Client: The target is mitochondrial Cx9C motif-containing protein 4 from Agaricomycetes.

Its sequence is: MAASDDPPCQTEACSLHDCLKKNTYAPDKCDRHLRNLYDCCQRMYDQSGGKGESTACPMPQVVARWIKAHPRK

The starting antibody Fv is: VH: EVQLVQSGAEVKKPGESLKISCKGSGYDFPYIAIGWVRQMPGKGLEWMGMIYLFVPFIYYSEKFKVQVTISADKSISTAYLQWSSLKASDTAMYYCARINLSPKQVSDYWGQGTLVTVSS VL: DIVMTQTPLSLSVTPGQPASISCRSSQSLVNSENDSGLHWYLQKPGQSPQLLIYEASNRFSGVPDRFSGSGSGTDFTLKISRVEAEDVGVYYCMQKTFIPFTFGQGTKVEIK

Folding the sequences together gives this model.
């Protein structure tokens, strides 16, 4: 689980980075990769009781708010 | 509502360090970046680089990559531009700008500018 | 880096007359699925830059209809159908299709 990376979620961040480099004017084509990163960040926060940190992740409330607004269904 | 407020004007000597700030508000979009733009006295606009606030990416123009450091504090929505050793040629107005990179919503917001003067 | 070249660099216009500014990129700004990432800004004296035209031809909110943009690929044009005193300043094109983003040199517009 990439939440155990050092820093956590680095694999997901790299995948998003590669997508954004190819889609500089259309970043919403990278939403699947963004979701993968934020899902990873949420798992890290859940596993650490909200105290985990990663340079790859925004603040917990930012992650939670985005995931809630973008359900998979 | 997005507002960008930059730190105040600076008067420095060559060799000194400096860190100027750009504080935003009202961010609710994951692809928001804060860009830095230099305008030397009497000259045009130069894009220096940008930092995304909600994903971990920083990009520099090649010209500025080794001259400045761009950073952010995620907890207070503030981007920074800093020099480890100022030169007289760093005298310029520095703008920050919020860059929305979504094709569905175009909004650019610019800070008021920070004048940096570096003289002996 | 993509070089953006503006012509003319300075323009002195009688009030009420048209003005035209050209911007040329060193390579095509069209990606496979989107309009050009070419934008026009106006910096009025003593002010921060303001967006006028985005994606080559779309007027930003609140911009008067006397401003229009056209072009694609490598060649772009900003036109002002009737220049007014409030239009004085420096006009910049900027490309956002490729990182790093780049500005043209600017075109200073004055009223004579």
């Amino acid at each position: 689980m990439a939440a155990s990376d050092d820093p956590p979620c680095q694999t997901e961040a790299c995948s998003l980075h590669d997508c954004l480099k190819k889609n500089t004017y259309a970043p919403d084509k990278c939403d699947r990769h963004l979701r993968n990163l934020y899902d990873c960040c949420q798992r890290m926060y859940d596993q650490s009781g909200g105290k985990g940190e990663s340079t790859a992740c925004p603040m917990p409330q930012v992650v939670a708010r985005w995931i809630k607004a973008h359900p998979r269904k | 509502e997005v507002q960008l407020v930059q730190s105040g004007a600076e008067v420095k000597k060559p060799g000194e360090s400096l860190k100027i700030s750009c504080k935003g508000s009202g961010y609710d979009f994951p692809y928001i970046a804060i860009g830095w733009v230099r305008q030397m006295p009497g000259k045009g606009l130069e894009w220096m680089g940008m930092i995304y606030l909600f994903v971990p990416f920083i990009y520099y123009s090649e010209k500025f990559k080794v001259q400045v450091t761009i950073s952010a504090d995620k907890s207070i929505s503030t981007a920074y531009l800093q020099w480890s050793s100022l030169k007289a040629s760093d005298t310029a107005m520095y703008y920050c700008a919020r860059i929305n990179l979504s094709p569905k919503q175009v909004s650019d917001y610019w800070g008021q500018g920070t004048l940096v003067t570096v003289s002996s | 880096d993509i070089v953006m070249t503006q012509t003319p660099l300075s323009l002195s216009v009688t009030p009420g007359q048209p003005a035209s500014i050209s911007c040329r990129s060193s390579q095509s700004l069209v990606n496979s699925e989107n309009d050009s990432g070419l934008h026009w800004y106006l910096q009025k004296p003593g002010q921060s830059p303001q967006l006028l035209i985005y994606e080559a031809s779309n007027r930003f909110s609140g911009v008067p209809d006397r401003f229009s943009g056209s072009g694609s690929g490598t060649d772009f044009t900003l036109k002002i159908s009737r220049v007014e005193a409030e239009d004085v300043g420096v006009y910049y094109c900027m490309q956002k299709t490729f990182i790093p983003f780049t500005f043209g040199q600017g075109t200073k517009v004055e009223i004579k």

Consultant: Every structure and binding effect discussed here is computed, not measured.

Client: With each chain numbered sequentially, what does heavy-chain proline 103 to tyrosine do?

Consultant: It is predicted to bind worse, so the starting design remains the parent, the best so far. The proline rests against target Ala26, whereas the variant has no reliable placement. A large ring may not fit there, or the loop may need proline's rigidity.

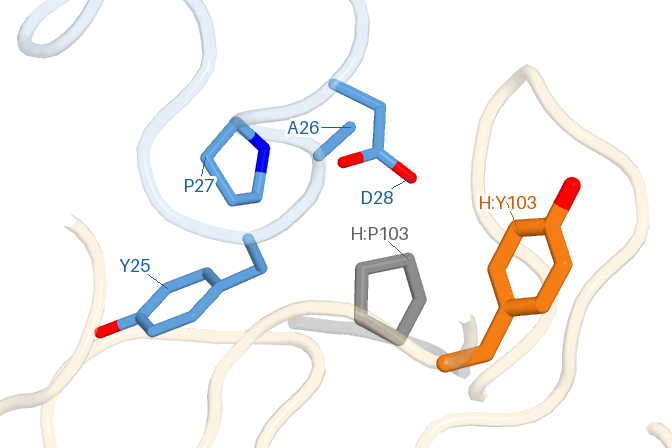
Heavy-chain proline 103 to tyrosine, with the old side chain gray, the new one orange, and target Tyr25, Ala26, Pro27 and Asp28 blue. These views use one predicted model apiece and draw its polar contacts as dashes; the text counts only contacts that most of the models share.

Client: What about heavy-chain tyrosine 59 to leucine?

Consultant: That underperforms the parent in silico and is dropped. The tyrosine lies against target His17 and hydrogen-bonds to it. The variant's contacts are uncertain, but leucine has neither a flat ring nor a hydroxyl, and either loss could matter.

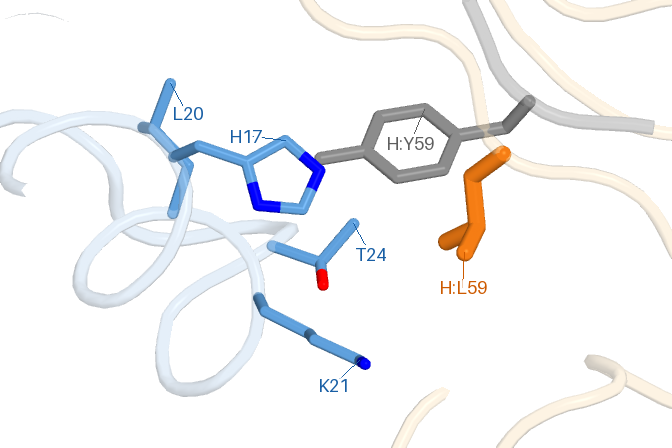
Heavy-chain tyrosine 59 to leucine, beside target His17, Leu20 and Lys21.

Client: Suppose we combine heavy-chain tyrosine 31 to phenylalanine, heavy-chain tyrosine 52 to phenylalanine and light-chain lysine 96 to arginine.

Consultant: This variant is predicted to bind better and becomes the parent. Heavy-chain Phe31 gives up hydrogen bonds to target Asp31 and the Pro27 backbone, but keeps touching Leu20, Pro27 and Leu34 and adds Leu16, a nonpolar patch that plausibly suits it. Heavy-chain residue 52 makes no consistent contact either way.

Light-chain Arg96 settles against target Tyr25, which the lysine only grazes. Light-chain Asp35 also meets Tyr25, while heavy-chain Pro103 leaves target Ala26. This comparison cannot credit any single edit.

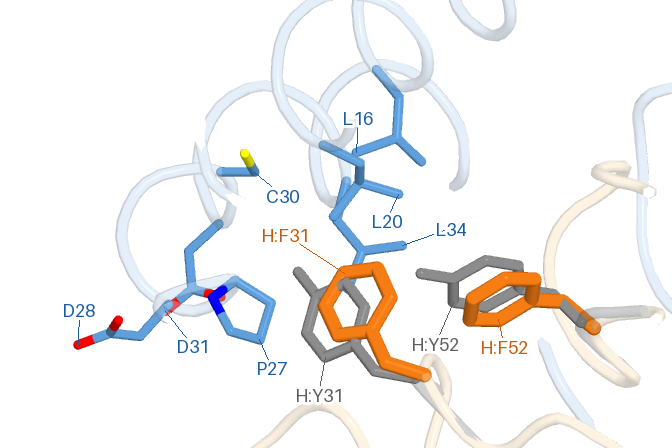
Heavy-chain tyrosine 31 to phenylalanine and tyrosine 52 to phenylalanine, with target Leu16, Leu20, Pro27, Asp31 and Leu34.

Client: How does light-chain arginine 96 to tryptophan fare?

Consultant: Predicted binding is far worse, so arginine stays. Its flexible side chain lies along target Tyr25, while the tryptophan variant yields no trustworthy arrangement. The rigid double ring may be too bulky for that space.

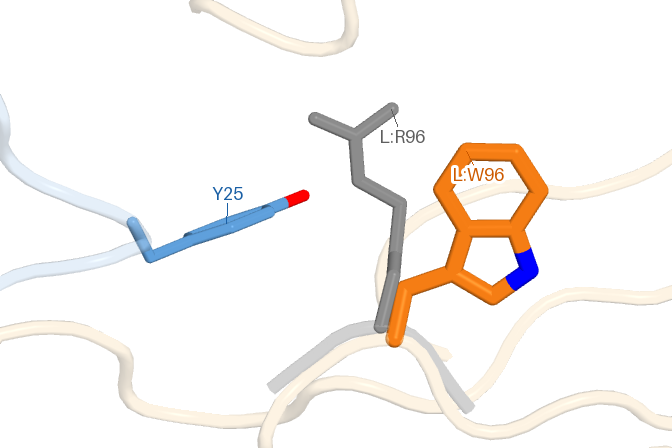
Light-chain arginine 96 to tryptophan, overlaid on the parent's pose beside target Tyr25.

Client: And light-chain glutamate 33 to aspartate?

Consultant: It outperforms the parent in silico and is carried forward. Both acids form a salt bridge with target Lys29. The shorter one might hold it with less loss of freedom, but it also sits near the like charge of target Asp28, so the contacts do not clearly explain the gain.

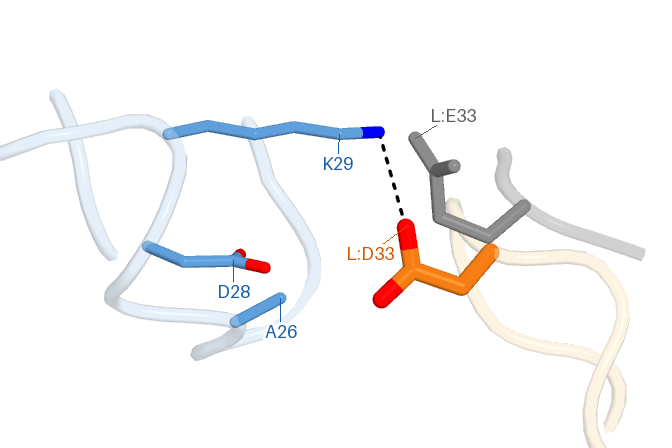
Light-chain glutamate 33 to aspartate, near target Ala26, Asp28 and Lys29.

Client: What happens with heavy-chain tyrosine 59 to alanine, light-chain serine 32 to arginine and light-chain aspartate 33 to phenylalanine?

Consultant: Together they are predicted to bind far worse, and none is kept. In the parent, heavy-chain Tyr59 engages target His17, light-chain Ser32 hydrogen-bonds to target Thr24 and the Asn23 backbone, and light-chain Asp33 pairs with target Lys29. The variant replaces all those side chains and cannot be placed with confidence, so the blame cannot be divided.

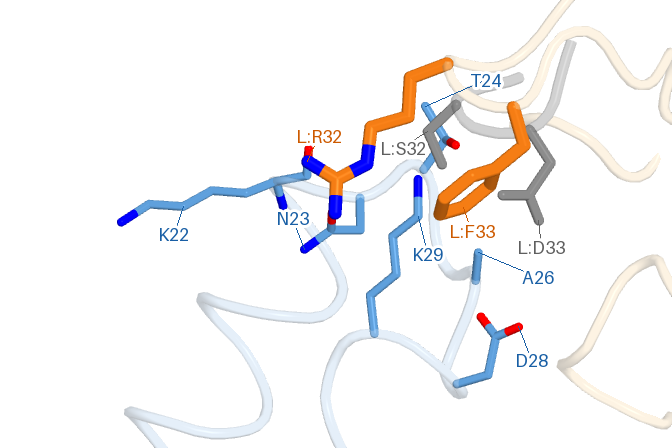
Light-chain serine 32 to arginine and aspartate 33 to phenylalanine, overlaid on the parent's pose near target Asn23, Thr24, Asp28 and Lys29.

Client: Take heavy-chain proline 30 to tyrosine, heavy-chain phenylalanine 31 to leucine and light-chain serine 32 to lysine.

Consultant: The combination underperforms in silico, and the parent stands. Heavy-chain Tyr30 retains proline's contacts with target Leu34 and Trp66 and adds a hydrogen bond to target Asp31. However, heavy-chain Leu31 reaches only target Pro27, losing the leucine patch. Light-chain Lys32 forfeits serine's hydrogen bonds and brings a positive charge near target Lys29. Either cost could outweigh the added bond.

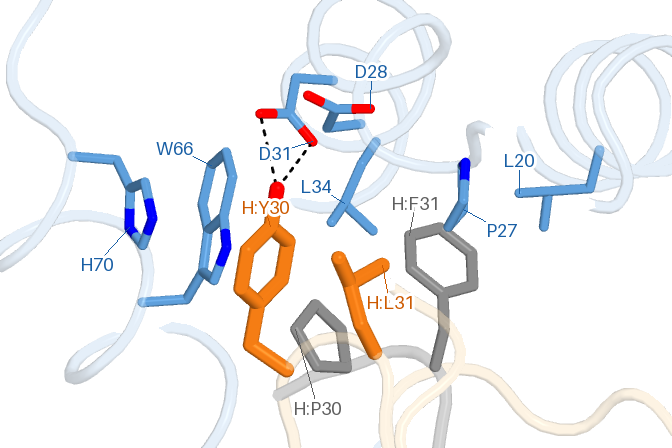
Heavy-chain proline 30 to tyrosine and phenylalanine 31 to leucine, with target Leu20, Pro27, Asp31, Leu34 and Trp66.

Client: What of heavy-chain proline 56 to serine, with light-chain asparagine 31 to alanine and serine 32 to aspartate?

Consultant: This variant is predicted to bind far worse and is set aside. In the parent, heavy-chain Pro56 nestles against target Ala13 and Ala56, light-chain Asn31 skims target Thr24, and light-chain Ser32 hydrogen-bonds to that same loop. No dependable complex emerges for the variant. Losing a nonpolar contact or disturbing those bonds could be responsible.

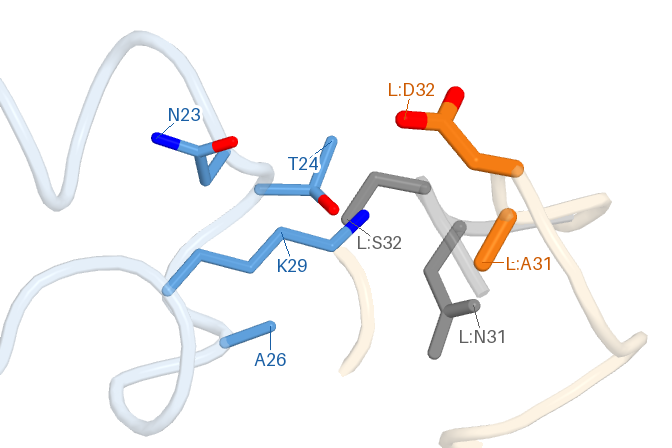
Light-chain serine 32 to aspartate and asparagine 31 to alanine, overlaid on the parent's pose near target Asn23, Thr24 and Lys29.

Client: How does heavy-chain phenylalanine 31 to tyrosine do alone?

Consultant: It is predicted to bind worse, so phenylalanine stays. The hydroxyl hydrogen-bonds to target Asp31, but the ring loses target Leu16, and heavy-chain Leu101 loses target Pro27. With this position isolated, the likely lesson is that covering the nonpolar patch is worth more than that bond.

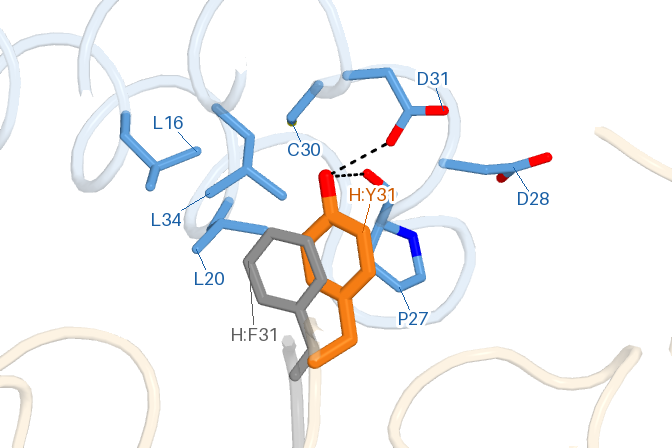
Heavy-chain phenylalanine 31 to tyrosine, among target Leu16, Leu20, Pro27, Asp31 and Leu34.

Client: And heavy-chain phenylalanine 31 to leucine?

Consultant: Leucine also underperforms in silico and is not kept. Where phenylalanine spans target Leu16, Leu20, Pro27 and Leu34, leucine touches only Leu20. Being hydrophobic is apparently not enough without the ring's breadth and reach.

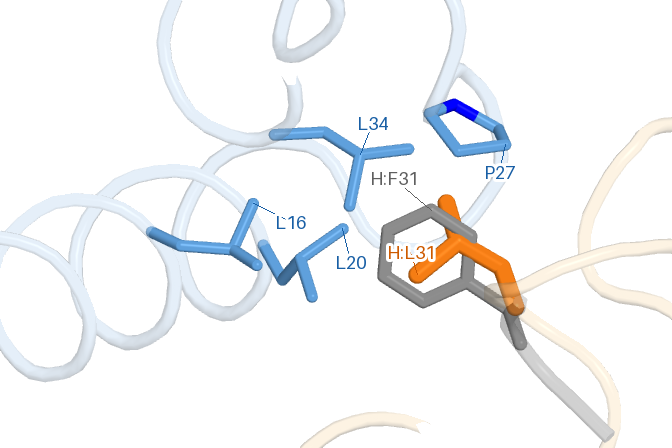
Heavy-chain phenylalanine 31 to leucine, among target Leu16, Leu20, Pro27 and Leu34.

Client: What does heavy-chain phenylalanine 57 to tyrosine do?

Consultant: The prediction is for far worse binding, leaving the parent unchanged. The phenylalanine sits on a target helix at Leu16, His17 and Leu20, while the variant's placement is unresolved. The added hydroxyl may be crowded, or buried without a polar partner.

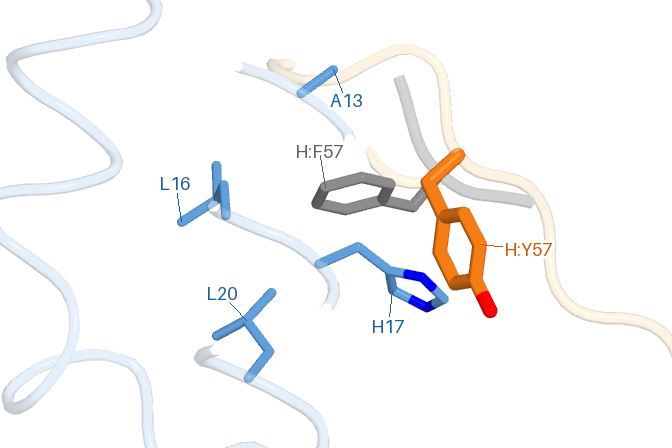
Heavy-chain phenylalanine 57 to tyrosine, overlaid on the parent's pose beside target Ala13, Leu16, His17 and Leu20.

Client: What about heavy-chain tyrosine 59 to phenylalanine?

Consultant: It is predicted to bind better and becomes the parent. The hydrogen bond to target His17 disappears, but the ring stays against that residue and also meets target Lys21. Given leucine's result, the ring seems to be what matters.

Elsewhere, heavy-chain Lys104 gains a salt bridge with target Asp28, heavy-chain Pro103 meets target Pro27, and light-chain Thr97 meets target Tyr25, while heavy-chain Lys74 loses a hydrogen bond to the target's Cys57 backbone. Some of the benefit may come from this wider resettling.

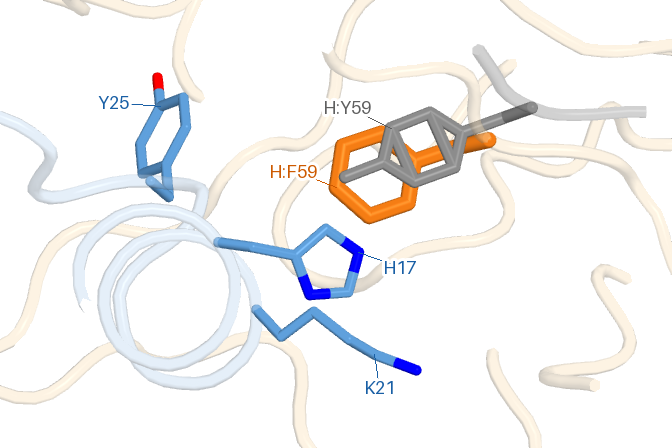
Heavy-chain tyrosine 59 to phenylalanine, with target His17, Lys21 and Tyr25.

Client: How does light-chain isoleucine 99 to serine compare?

Consultant: In silico it underperforms by a wide margin, so isoleucine stays. Both residues touch target Thr24, so the local contacts do not explain the drop. Farther away, heavy-chain Pro30 loses target Leu34, Tyr38 and Trp66, although new contacts appear, including heavy-chain Phe29 with Trp66. Isoleucine's bulk may help set the angle of the whole antibody.

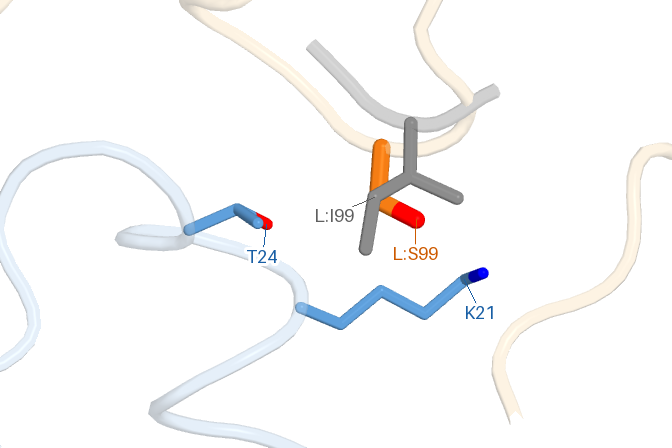
Light-chain isoleucine 99 to serine, near target Lys21 and Thr24.

Client: And heavy-chain phenylalanine 57 to alanine?

Consultant: That variant is predicted to bind far worse and is dropped. In this parent the ring covers target Ala13, Leu16, His17 and Leu20, whereas alanine only brushes His17 and Leu20. Neighbouring heavy-chain residues pick up contacts, but the salt bridge to target Asp28 is lost. A methyl group probably leaves too much of the helix uncovered.

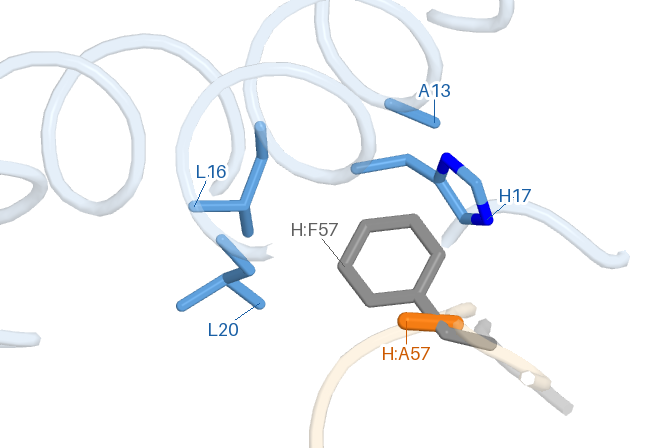
Heavy-chain phenylalanine 57 to alanine, beside target Ala13, Leu16, His17 and Leu20.

Client: What happens with light-chain serine 36 to leucine?

Consultant: It heavily underperforms in silico, and serine is retained. Either side chain hardly reaches target Tyr25. With leucine, however, light-chain Asn31 loses its contact with Tyr25 and its hydrogen bond to that residue's backbone, and heavy-chain Lys104 loses target Asp28. The effect looks indirect, perhaps because extra bulk displaces the light-chain loop.

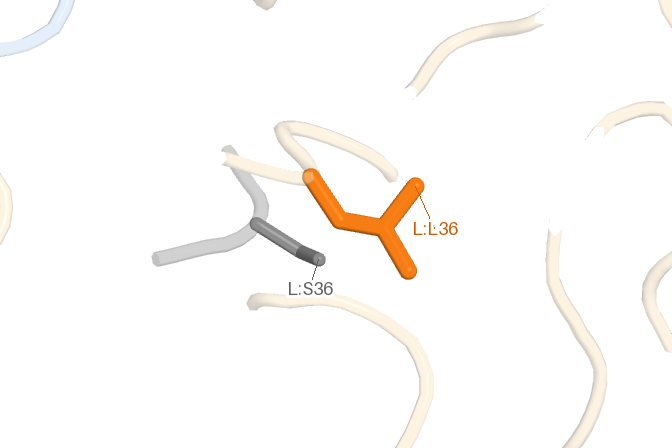
Light-chain serine 36 to leucine, with no target residue near enough to show.

Client: Which design is best overall?

Consultant: The current parent, which is predicted to bind far better than the start and has a confidently modelled interface. It carries phenylalanine at heavy-chain positions 31, 52 and 59, plus light-chain Asp33 and Arg96.

Its sequence is: VH: EVQLVQSGAEVKKPGESLKISCKGSGYDFPFIAIGWVRQMPGKGLEWMGMIFLFVPFIFYSEKFKVQVTISADKSISTAYLQWSSLKASDTAMYYCARINLSPKQVSDYWGQGTLVTVSS VL: DIVMTQTPLSLSVTPGQPASISCRSSQSLVNSDNDSGLHWYLQKPGQSPQLLIYEASNRFSGVPDRFSGSGSGTDFTLKISRVEAEDVGVYYCMQRTFIPFTFGQGTKVEIK

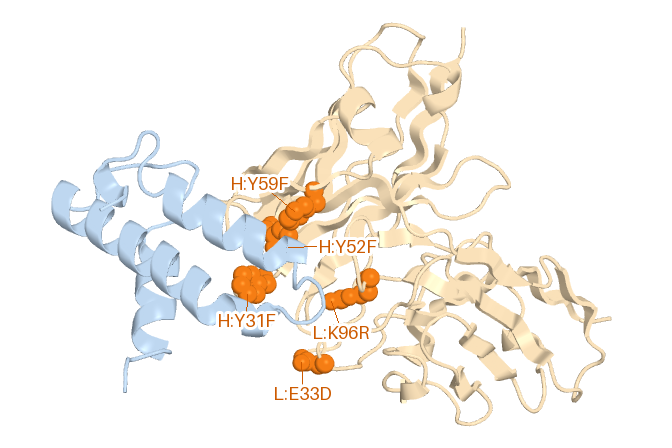
The whole final complex, with the target pale blue, the binder pale orange, and side chains that differ from the start as orange spheres.

Client: What does this target want from a binder?

Consultant: The predictions favor phenylalanine at heavy-chain positions 31, 57 and 59, covering the target's helical surface around Leu16, His17, Leu20, Lys21 and Leu34. At each, both tyrosine and a smaller side chain are predicted to bind worse, even where tyrosine offers a hydrogen bond. Heavy-chain Pro30 and Pro56 add nonpolar contacts, though neither is varied alone.

Around the target loop holding Thr24 and Tyr25, they favor hydrophobic Ile99, slender Arg96 and small Ser36 on the light chain, along with heavy-chain Pro103. The preferred design also pairs charges, setting light-chain Asp33 against target Lys29 and heavy-chain Lys104 against target Asp28. Keeping light-chain Ser32 looks prudent, although its replacements come only in combinations.

They argue against large rings at light-chain 96 or heavy-chain 103, a small polar residue at light-chain 99, and added bulk at light-chain 36, even though that position scarcely meets the target.